A methionine on a helical stretch of the target lies at the heart of this site, with framework and loop residues of the starting nanobody gathered around it. The target is an Amphi-Trp domain-containing protein from a SAR202 cluster bacterium, and the sequence may represent just one domain. Every structure and binding outcome here comes from computer prediction, not from measurement.

The target: MNTSDSNEKSKVDSEFQKYSLVGSPFKDQLKELDRLIEKTKSGTNIQIETDQENLIAIAPMKAMQGKLKCSISKSETNNWLLKLKIN

The starting nanobody: QVQLQESGGGLVQAGGSLRLSCAAAGRTSGIKSVGWFRQAPGKEREFVGTMLMRNGSTYYADSVKGRFIISRDNAKNTVYLQMNSLKPEDTAVYYCAALPIEAGTYEIYFYWGQGTQVTVSS

Modelled complex:
């Protein structure tokens, strides 16, 4: 129960919890995006892989409304990577 | 550098229709999506809907789904918001916003129009 890992927390500041939505129906991906946005607001950095370009068109606008930073790039498997973190 | 200008706002009776325009000028290549937001007095700005420019796919907030339609005219670099079955609660300043995509950067920012007032009277 000791808390001697505070130094390790600072080393993983930029680490992202990774999620993949690839293969899920768009409606389900959108629900999960909303959930992950709320998780990001709690201080967790989140990375999402998606095969839905429609999600990429929506996510930055939802992130902005939630006052989050958002990054978009292509994955090595030619899907989209969406990264979310607190401003 | 993209400049957006909204037009088409005004006063309309409940149940009526209004079409807003969002004309884009400047470097419009690389715009991923164009969206609409609105802000009513005393409320935070709220998302209305968006269009993915590559294929025209649209997505709407639940409060306007079925009543509002986003369309575009690529030759005029213009995106439209057709608002049907208007209600007094749709009264707001409406803004369009263009999202450029810069891969791998957290500096996502929107180009914003100046806003156009829509007032729906009962």
């Amino acid at each position: 129960m000791n808390t001697s890992d505070s130094n390790e927390k600072s080393k993983v500041d930029s680490e992202f919890q990774k999620y993949s939505l690839v293969g899920s129906p768009f409606k389900d991906q959108l629900k999960e995006l909303d959930r992950l946005i709320e998780k990001t607001k709690s201080g967790t950095n989140i990375q999402i892989e998606t095969d839905q370009e429609n999600l990429i068109a929506i996510a930055p606008m939802k992130a902005m409304q939630g006052k989050l930073k958002c990054s978009i790039s292509k994955s090595e498997t030619n899907n989209w990577l969406l990264k979310l973190k607190i401003n | 550098q993209v400049q957006l200008q909204e037009s088409g706002g005004g006063l309309v009776q409940a149940g009526g229709s209004l079409r807003l325009s969002c004309a884009a000028a400047g470097r419009t290549s690389g715009i991923k999506s164009v969206g609409w937001f609105r802000q009513a007095p005393g409320k935070e700005r709220e998302f209305v809907g968006t269009m993915l420019m590559r294929n025209g796919s649209t997505y709407y907030a639940d409060s306007v789904k079925g009543r509002f339609i986003i369309s575009r005219d690529n030759a005029k670099n213009t995106v439209y918001l057709q608002m049907n079955s208007l209600k007094p609660e749709d009264t707001a300043v409406y803004y369009c916003a263009a999202l450029p995509i810069e891969a791998g950067t957290y500096e996502i920012y929107f180009y914003w129009g100046q806003g156009t007032q829509v007032t729906v009277s009962s």

Residues are numbered sequentially along each chain, without an antibody numbering scheme. Each trial alters the best binder so far, called the baseline, and is compared with it.

What happens when Y106H puts a smaller ring in the binder's CDR3, where Tyr106 rests against the target's Phe16, Lys69, Ser71, Lys83 and Lys85? Predicted binding is about the same, so the baseline stands. Histidine gives up that packing and makes a backbone hydrogen bond with Ser71, which suggests that the tyrosine's broad contact is dispensable.

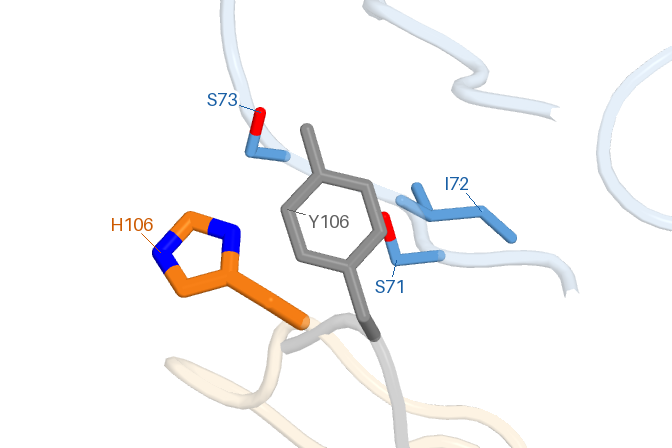
Y106H near the target's Ser71, Ile72 and Ser73, with the old side chain gray, the new one orange and target residues blue. Here and below, any dashes link polar atoms that lie close in one sampled model; the text follows the consensus of the predictions, so the two can differ.

And a larger ring in CDR2, with Y59W? The binder's Tyr59 lies against the target's Leu30, Ile58 and Lys62. This trial also scores level with the baseline and is set aside. Tryptophan keeps Leu30 and Ile58 and trades Lys62 for Phe26, so this largely hydrophobic patch seems to accept extra bulk without rewarding it.

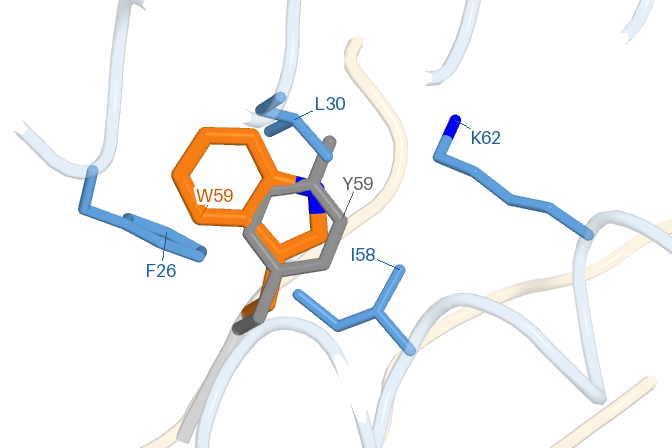
Y59W beside the target's Phe26, Leu30, Ile58 and Lys62.

How does S33Q fare in CDR1, where the binder's Ser33 touches the target's Ala57? It is predicted to impair binding. Glutamine keeps the contact and adds a hydrogen bond to the backbone of Ala57, but that may not repay the cost of confining a long, flexible polar side chain.

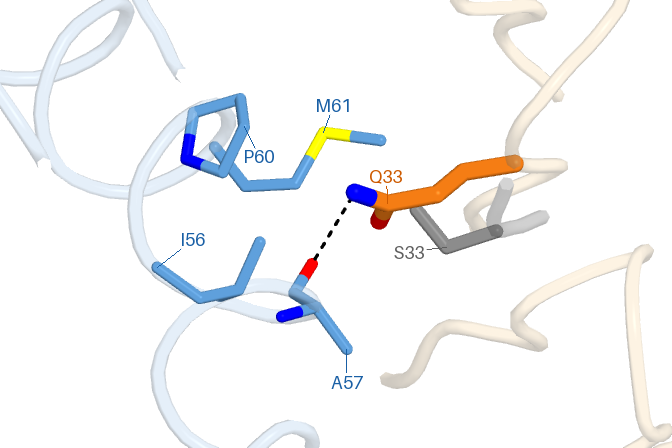
S33Q beside the target's Ile56, Ala57, Pro60 and Met61.

The binder's Gly104, in CDR3, shares a backbone hydrogen bond with the target's Ile72, so what does G104Y do? It leaves predicted binding essentially unchanged and is not kept. The bond disappears while tyrosine settles against the target's Ser73, perhaps an even exchange.

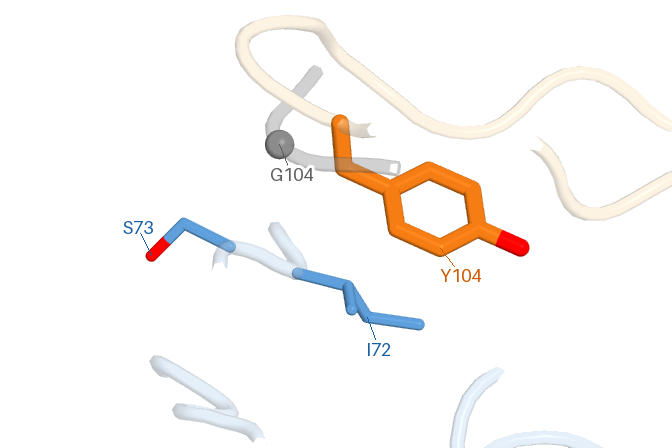
G104Y near the target's Ile72 and Ser73.

What about R54F and E102Y together? In CDR2, Arg54 forms a salt bridge with the target's Glu53, while Glu102 in CDR3 has no lasting target contact. The pair scores above the baseline and replaces it. The binder shifts, Phe54 meets the target's Phe26 and Asn54, and the binder's Leu52 gains Phe26 and Ile58. Tyr102 finds no steady partner. Covering hydrophobic surface is a plausible explanation, though this trial cannot divide the credit between the replacements.

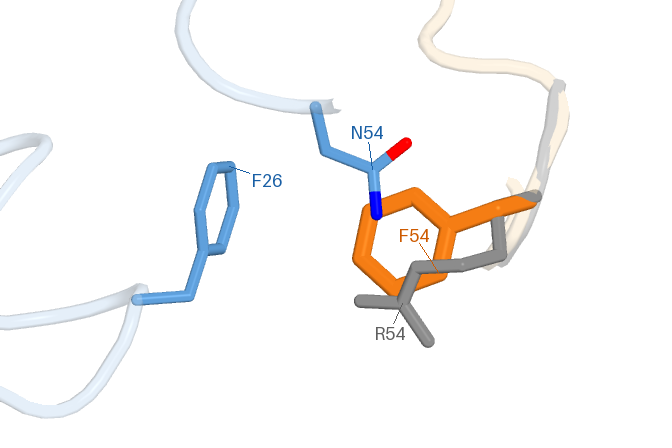
R54F beside the target's Phe26 and Asn54.

How does the small, branched side chain of Y59V compare with the binder's Tyr59, which now touches the target's Leu30 and Ile58? It scores below the baseline. Valine reaches both residues and Phe26 too, so the list of partners does not explain the drop. It may fill the space less well than a ring.

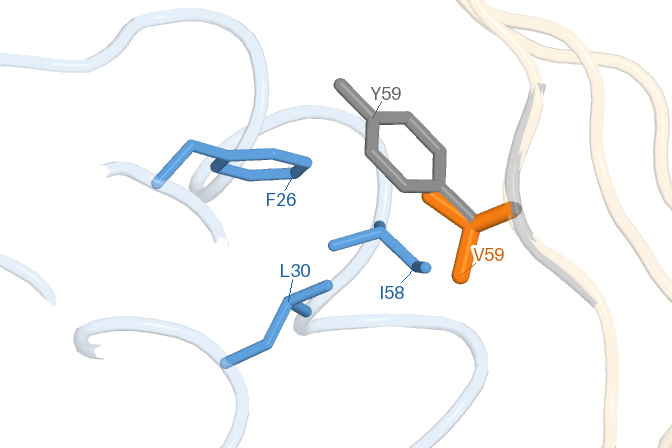
Y59V beside the target's Phe26, Leu30 and Ile58.

What follows from combining I101T and Y106H in CDR3? Ile101 contacts the target's Glu53, Ile56, Ala57 and Trp80, and Tyr106 now lies on Lys74 and Trp80. The combination is predicted to impair binding. The pose moves, Thr101 has no steady contact, and His106 only grazes the target's Ser71 and Ile72. Lost hydrophobic packing at 101 is a reasonable suspect, but histidine was tolerated only on an earlier baseline and could share the blame.

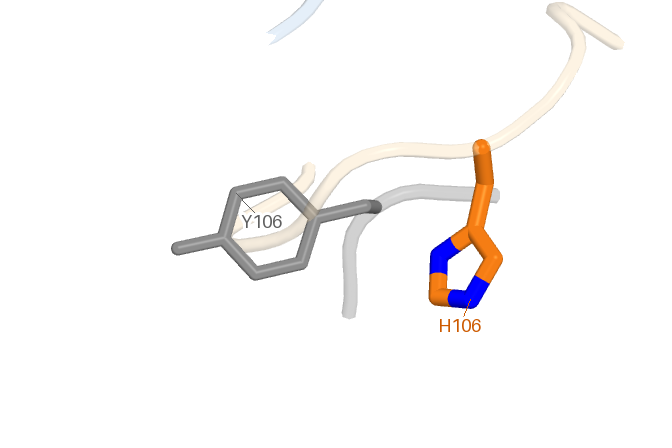
Y106H, with no target residue close enough to be drawn.

Now take F54S alone: what happens when serine stands in for the binder's ring that touches the target's Phe26 and Asn54? The design falls below the baseline. Serine hydrogen-bonds to the target's Glu53, the pose shifts, and the binder's Leu52 leaves Phe26 and Ile58. Since Tyr102 is still present, this points to a contribution from Phe54 itself.

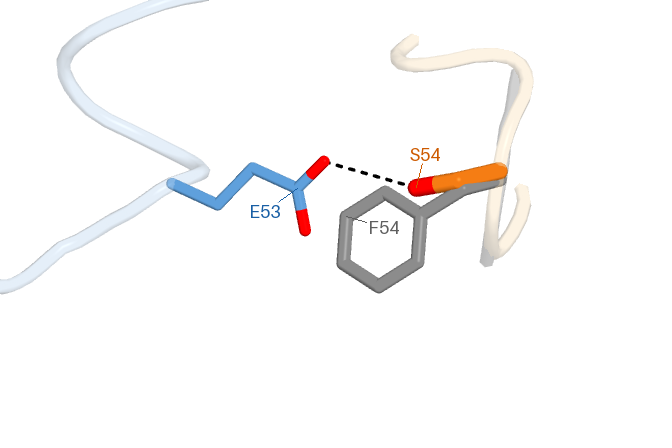
F54S beside the target's Glu53.

What if F54R is paired with F110I? The binder's Phe54 covers the target's Phe26 and Asn54, and Phe110 in CDR3 lies across Pro60, Met61 and Met64. Together these replacements are predicted to impair binding. Arginine merely brushes Asn54 and does not recover its salt bridge, while isoleucine keeps the partners of Phe110. Losing the ring at 54 would fit the serine result, although a poorer fit at 110 remains possible.

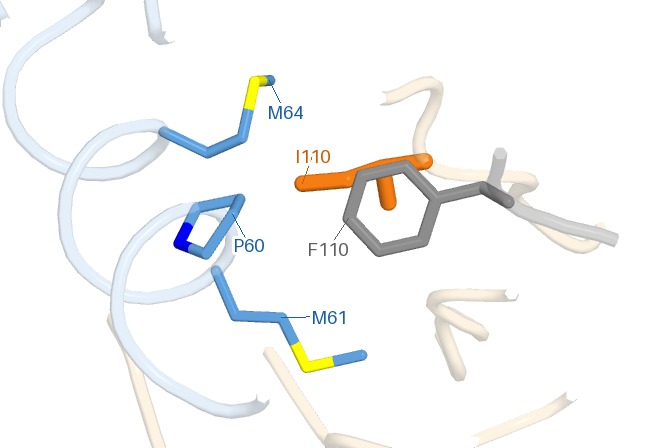
F110I against the target's Pro60, Met61 and Met64.

How does the site respond to T50N with F110Y? Thr50 in CDR2 touches the target's Ile58 and Met61, and Phe110 sits on Pro60, Met61 and Met64. This trial scores far below the baseline. Asn50 keeps only Met61, while Tyr110 retains the packing and adds hydrogen bonds to the backbone of Pro60 and Met61. Burying polar groups on this nonpolar surface may cost more than the bonds return, though neither replacement is tested alone.

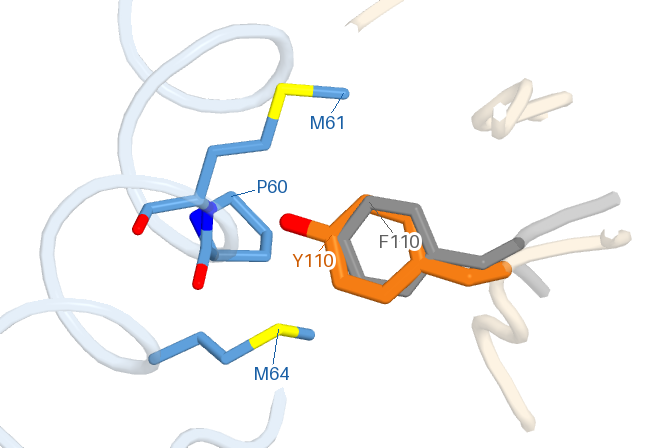
F110Y against the target's Pro60, Met61 and Met64.

In CDR1, Lys32 forms a salt bridge with the target's Glu53 and touches Ala57, so what comes of K32Y? The replacement is predicted to impair binding. Tyrosine hydrogen-bonds to Glu53 and packs against both residues, but the charge pairing is gone, and the binder's Thr50, Leu52 and Tyr59 lose hydrophobic contacts. The ring may disturb how CDR2 sits.

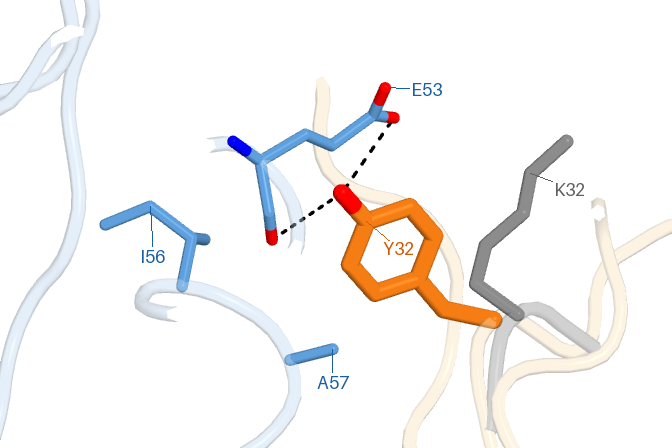
K32Y near the target's Glu53, Ile56 and Ala57.

What difference does a hydroxyl make? Y59F removes it from the binder's Tyr59, which rests on the target's Leu30 and Ile58. The change is predicted to improve binding and joins the baseline. Phenylalanine keeps those partners and adds Lys62. Taken with valine and tryptophan, this suggests that the patch best suits a medium-sized, wholly nonpolar ring.

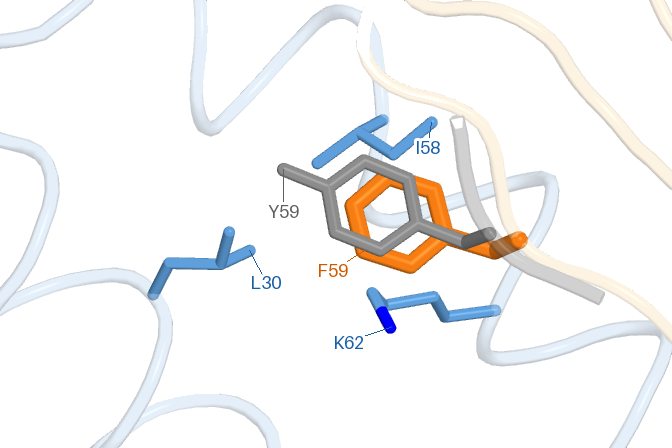
Y59F beside the target's Leu30, Ile58 and Lys62.

With Phe59 in place, what does F54S do? The binder's Phe54 still touches the target's Phe26 and Asn54. Serine again scores below the baseline. This time it hydrogen-bonds to the target's Asn54, which apparently cannot make up for the aromatic contact with Phe26.

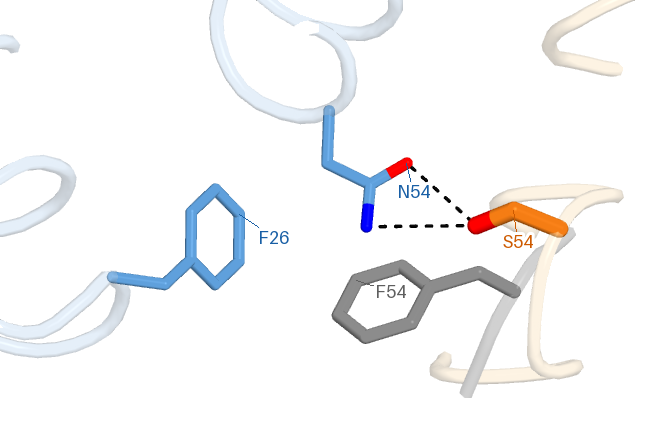
F54S near the target's Phe26 and Asn54.

What does P100E do in CDR3, where Pro100 has no steady contact with the target? Predicted binding hardly moves, and proline stays. Glutamate finds no steady partner either. Contacts rearrange elsewhere, including loss of the salt bridge from the binder's Lys32 to the target's Glu53, with no evident net effect.

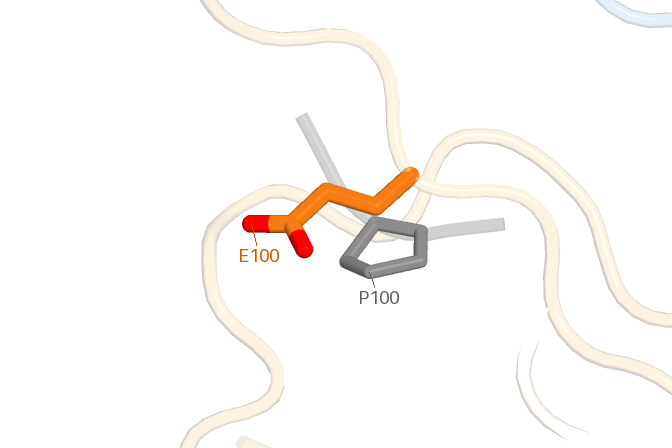
P100E, with no target residue close enough to be drawn.

The binder's Gly35, in CDR1, only just reaches the target's Met61, so what happens with G35W? The design scores far below the baseline. Tryptophan contacts Ile58 and Met61, but the pose shifts, and the binder's Thr50, Leu52 and Phe59 lose Ile58, Phe26 and Leu30 respectively. The large ring probably acts as a wedge, prying its neighbours off the target.

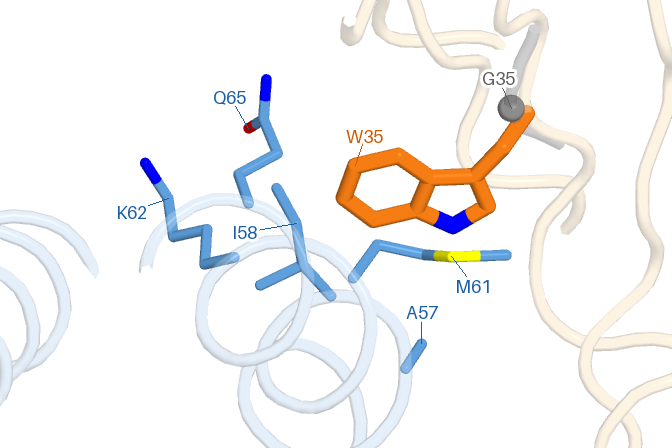
G35W among the target's Ala57, Ile58, Met61, Lys62 and Gln65.

Does it matter where a side chain branches? I101L swaps isomers at a binder position that touches the target's Glu53, Ile56, Ala57 and Trp80. It scores above the baseline and is carried forward. Leucine keeps only Ile56 and Ala57, and the binder's Lys32 loses its salt bridge. However, the binder's Ser33, Leu99 and Tyr106 gain Met61, Ala57 and Trp80 respectively, so leucine's shape may let the surrounding loops settle better.

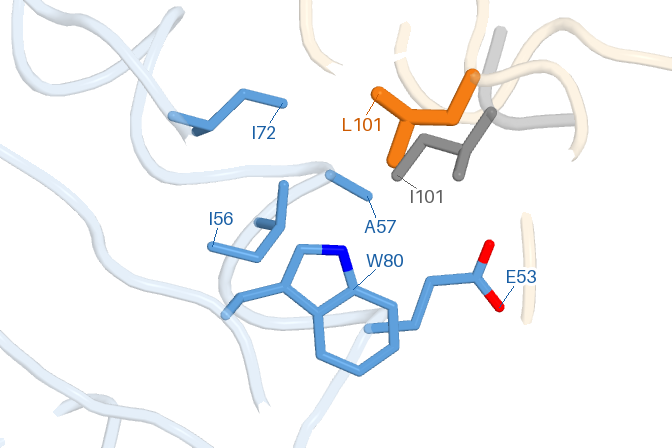
I101L among the target's Glu53, Ile56, Ala57, Ile72 and Trp80.

And how does F54S behave alongside Leu101, with the binder's Phe54 still on the target's Phe26 and Asn54? It is once more predicted to impair binding. Serine hydrogen-bonds to Asn54 and leaves Phe26. The same outcome on different baselines strengthens the case for the ring.

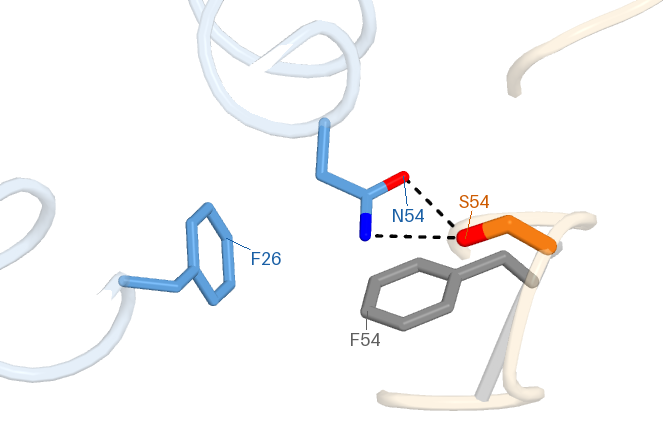
F54S in the Leu101 binder, near the target's Phe26 and Asn54.

The best design overall carries R54F, Y59F, I101L and E102Y. It scores far above the starting nanobody, and its interface is predicted with confidence.

Its sequence: QVQLQESGGGLVQAGGSLRLSCAAAGRTSGIKSVGWFRQAPGKEREFVGTMLMFNGSTFYADSVKGRFIISRDNAKNTVYLQMNSLKPEDTAVYYCAALPLYAGTYEIYFYWGQGTQVTVSS

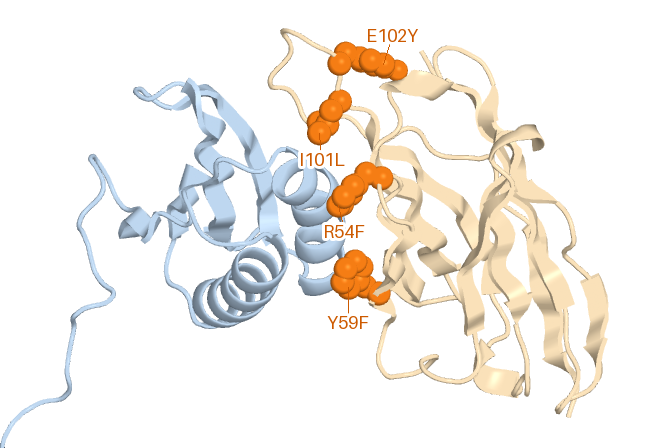
The final complex, with the target pale blue, the binder pale orange and side chains that differ from the start as orange spheres.

So what does this target want? The predictions favor closely fitted nonpolar side chains along its helical surface. The binder's Phe37 and Phe110 cover the target's Met61 and Met64, helped by Trp112 on Met64, while Leu99 and Ile108 meet Pro60. Around the target's Phe26, Leu30 and Ile58, the preferred binder has phenylalanines at 54 and 59, supported by Thr50 and Leu52. Leucine at 101 suits the target's Ile56 and Ala57. The binder's Tyr106 lies on the target's Trp80 and nearby strand, and its Glu44 pairs with Lys67, though neither is shown to be essential.

The predictions also favor keeping Lys32, Ser33 and Gly35 in the binder over the larger residues tried there. They argue against serine at 54, valine at 59, and the pairing of Asn50 with Tyr110. On this modelled surface, an added hydrogen bond is a poor substitute for a snug hydrophobic fit.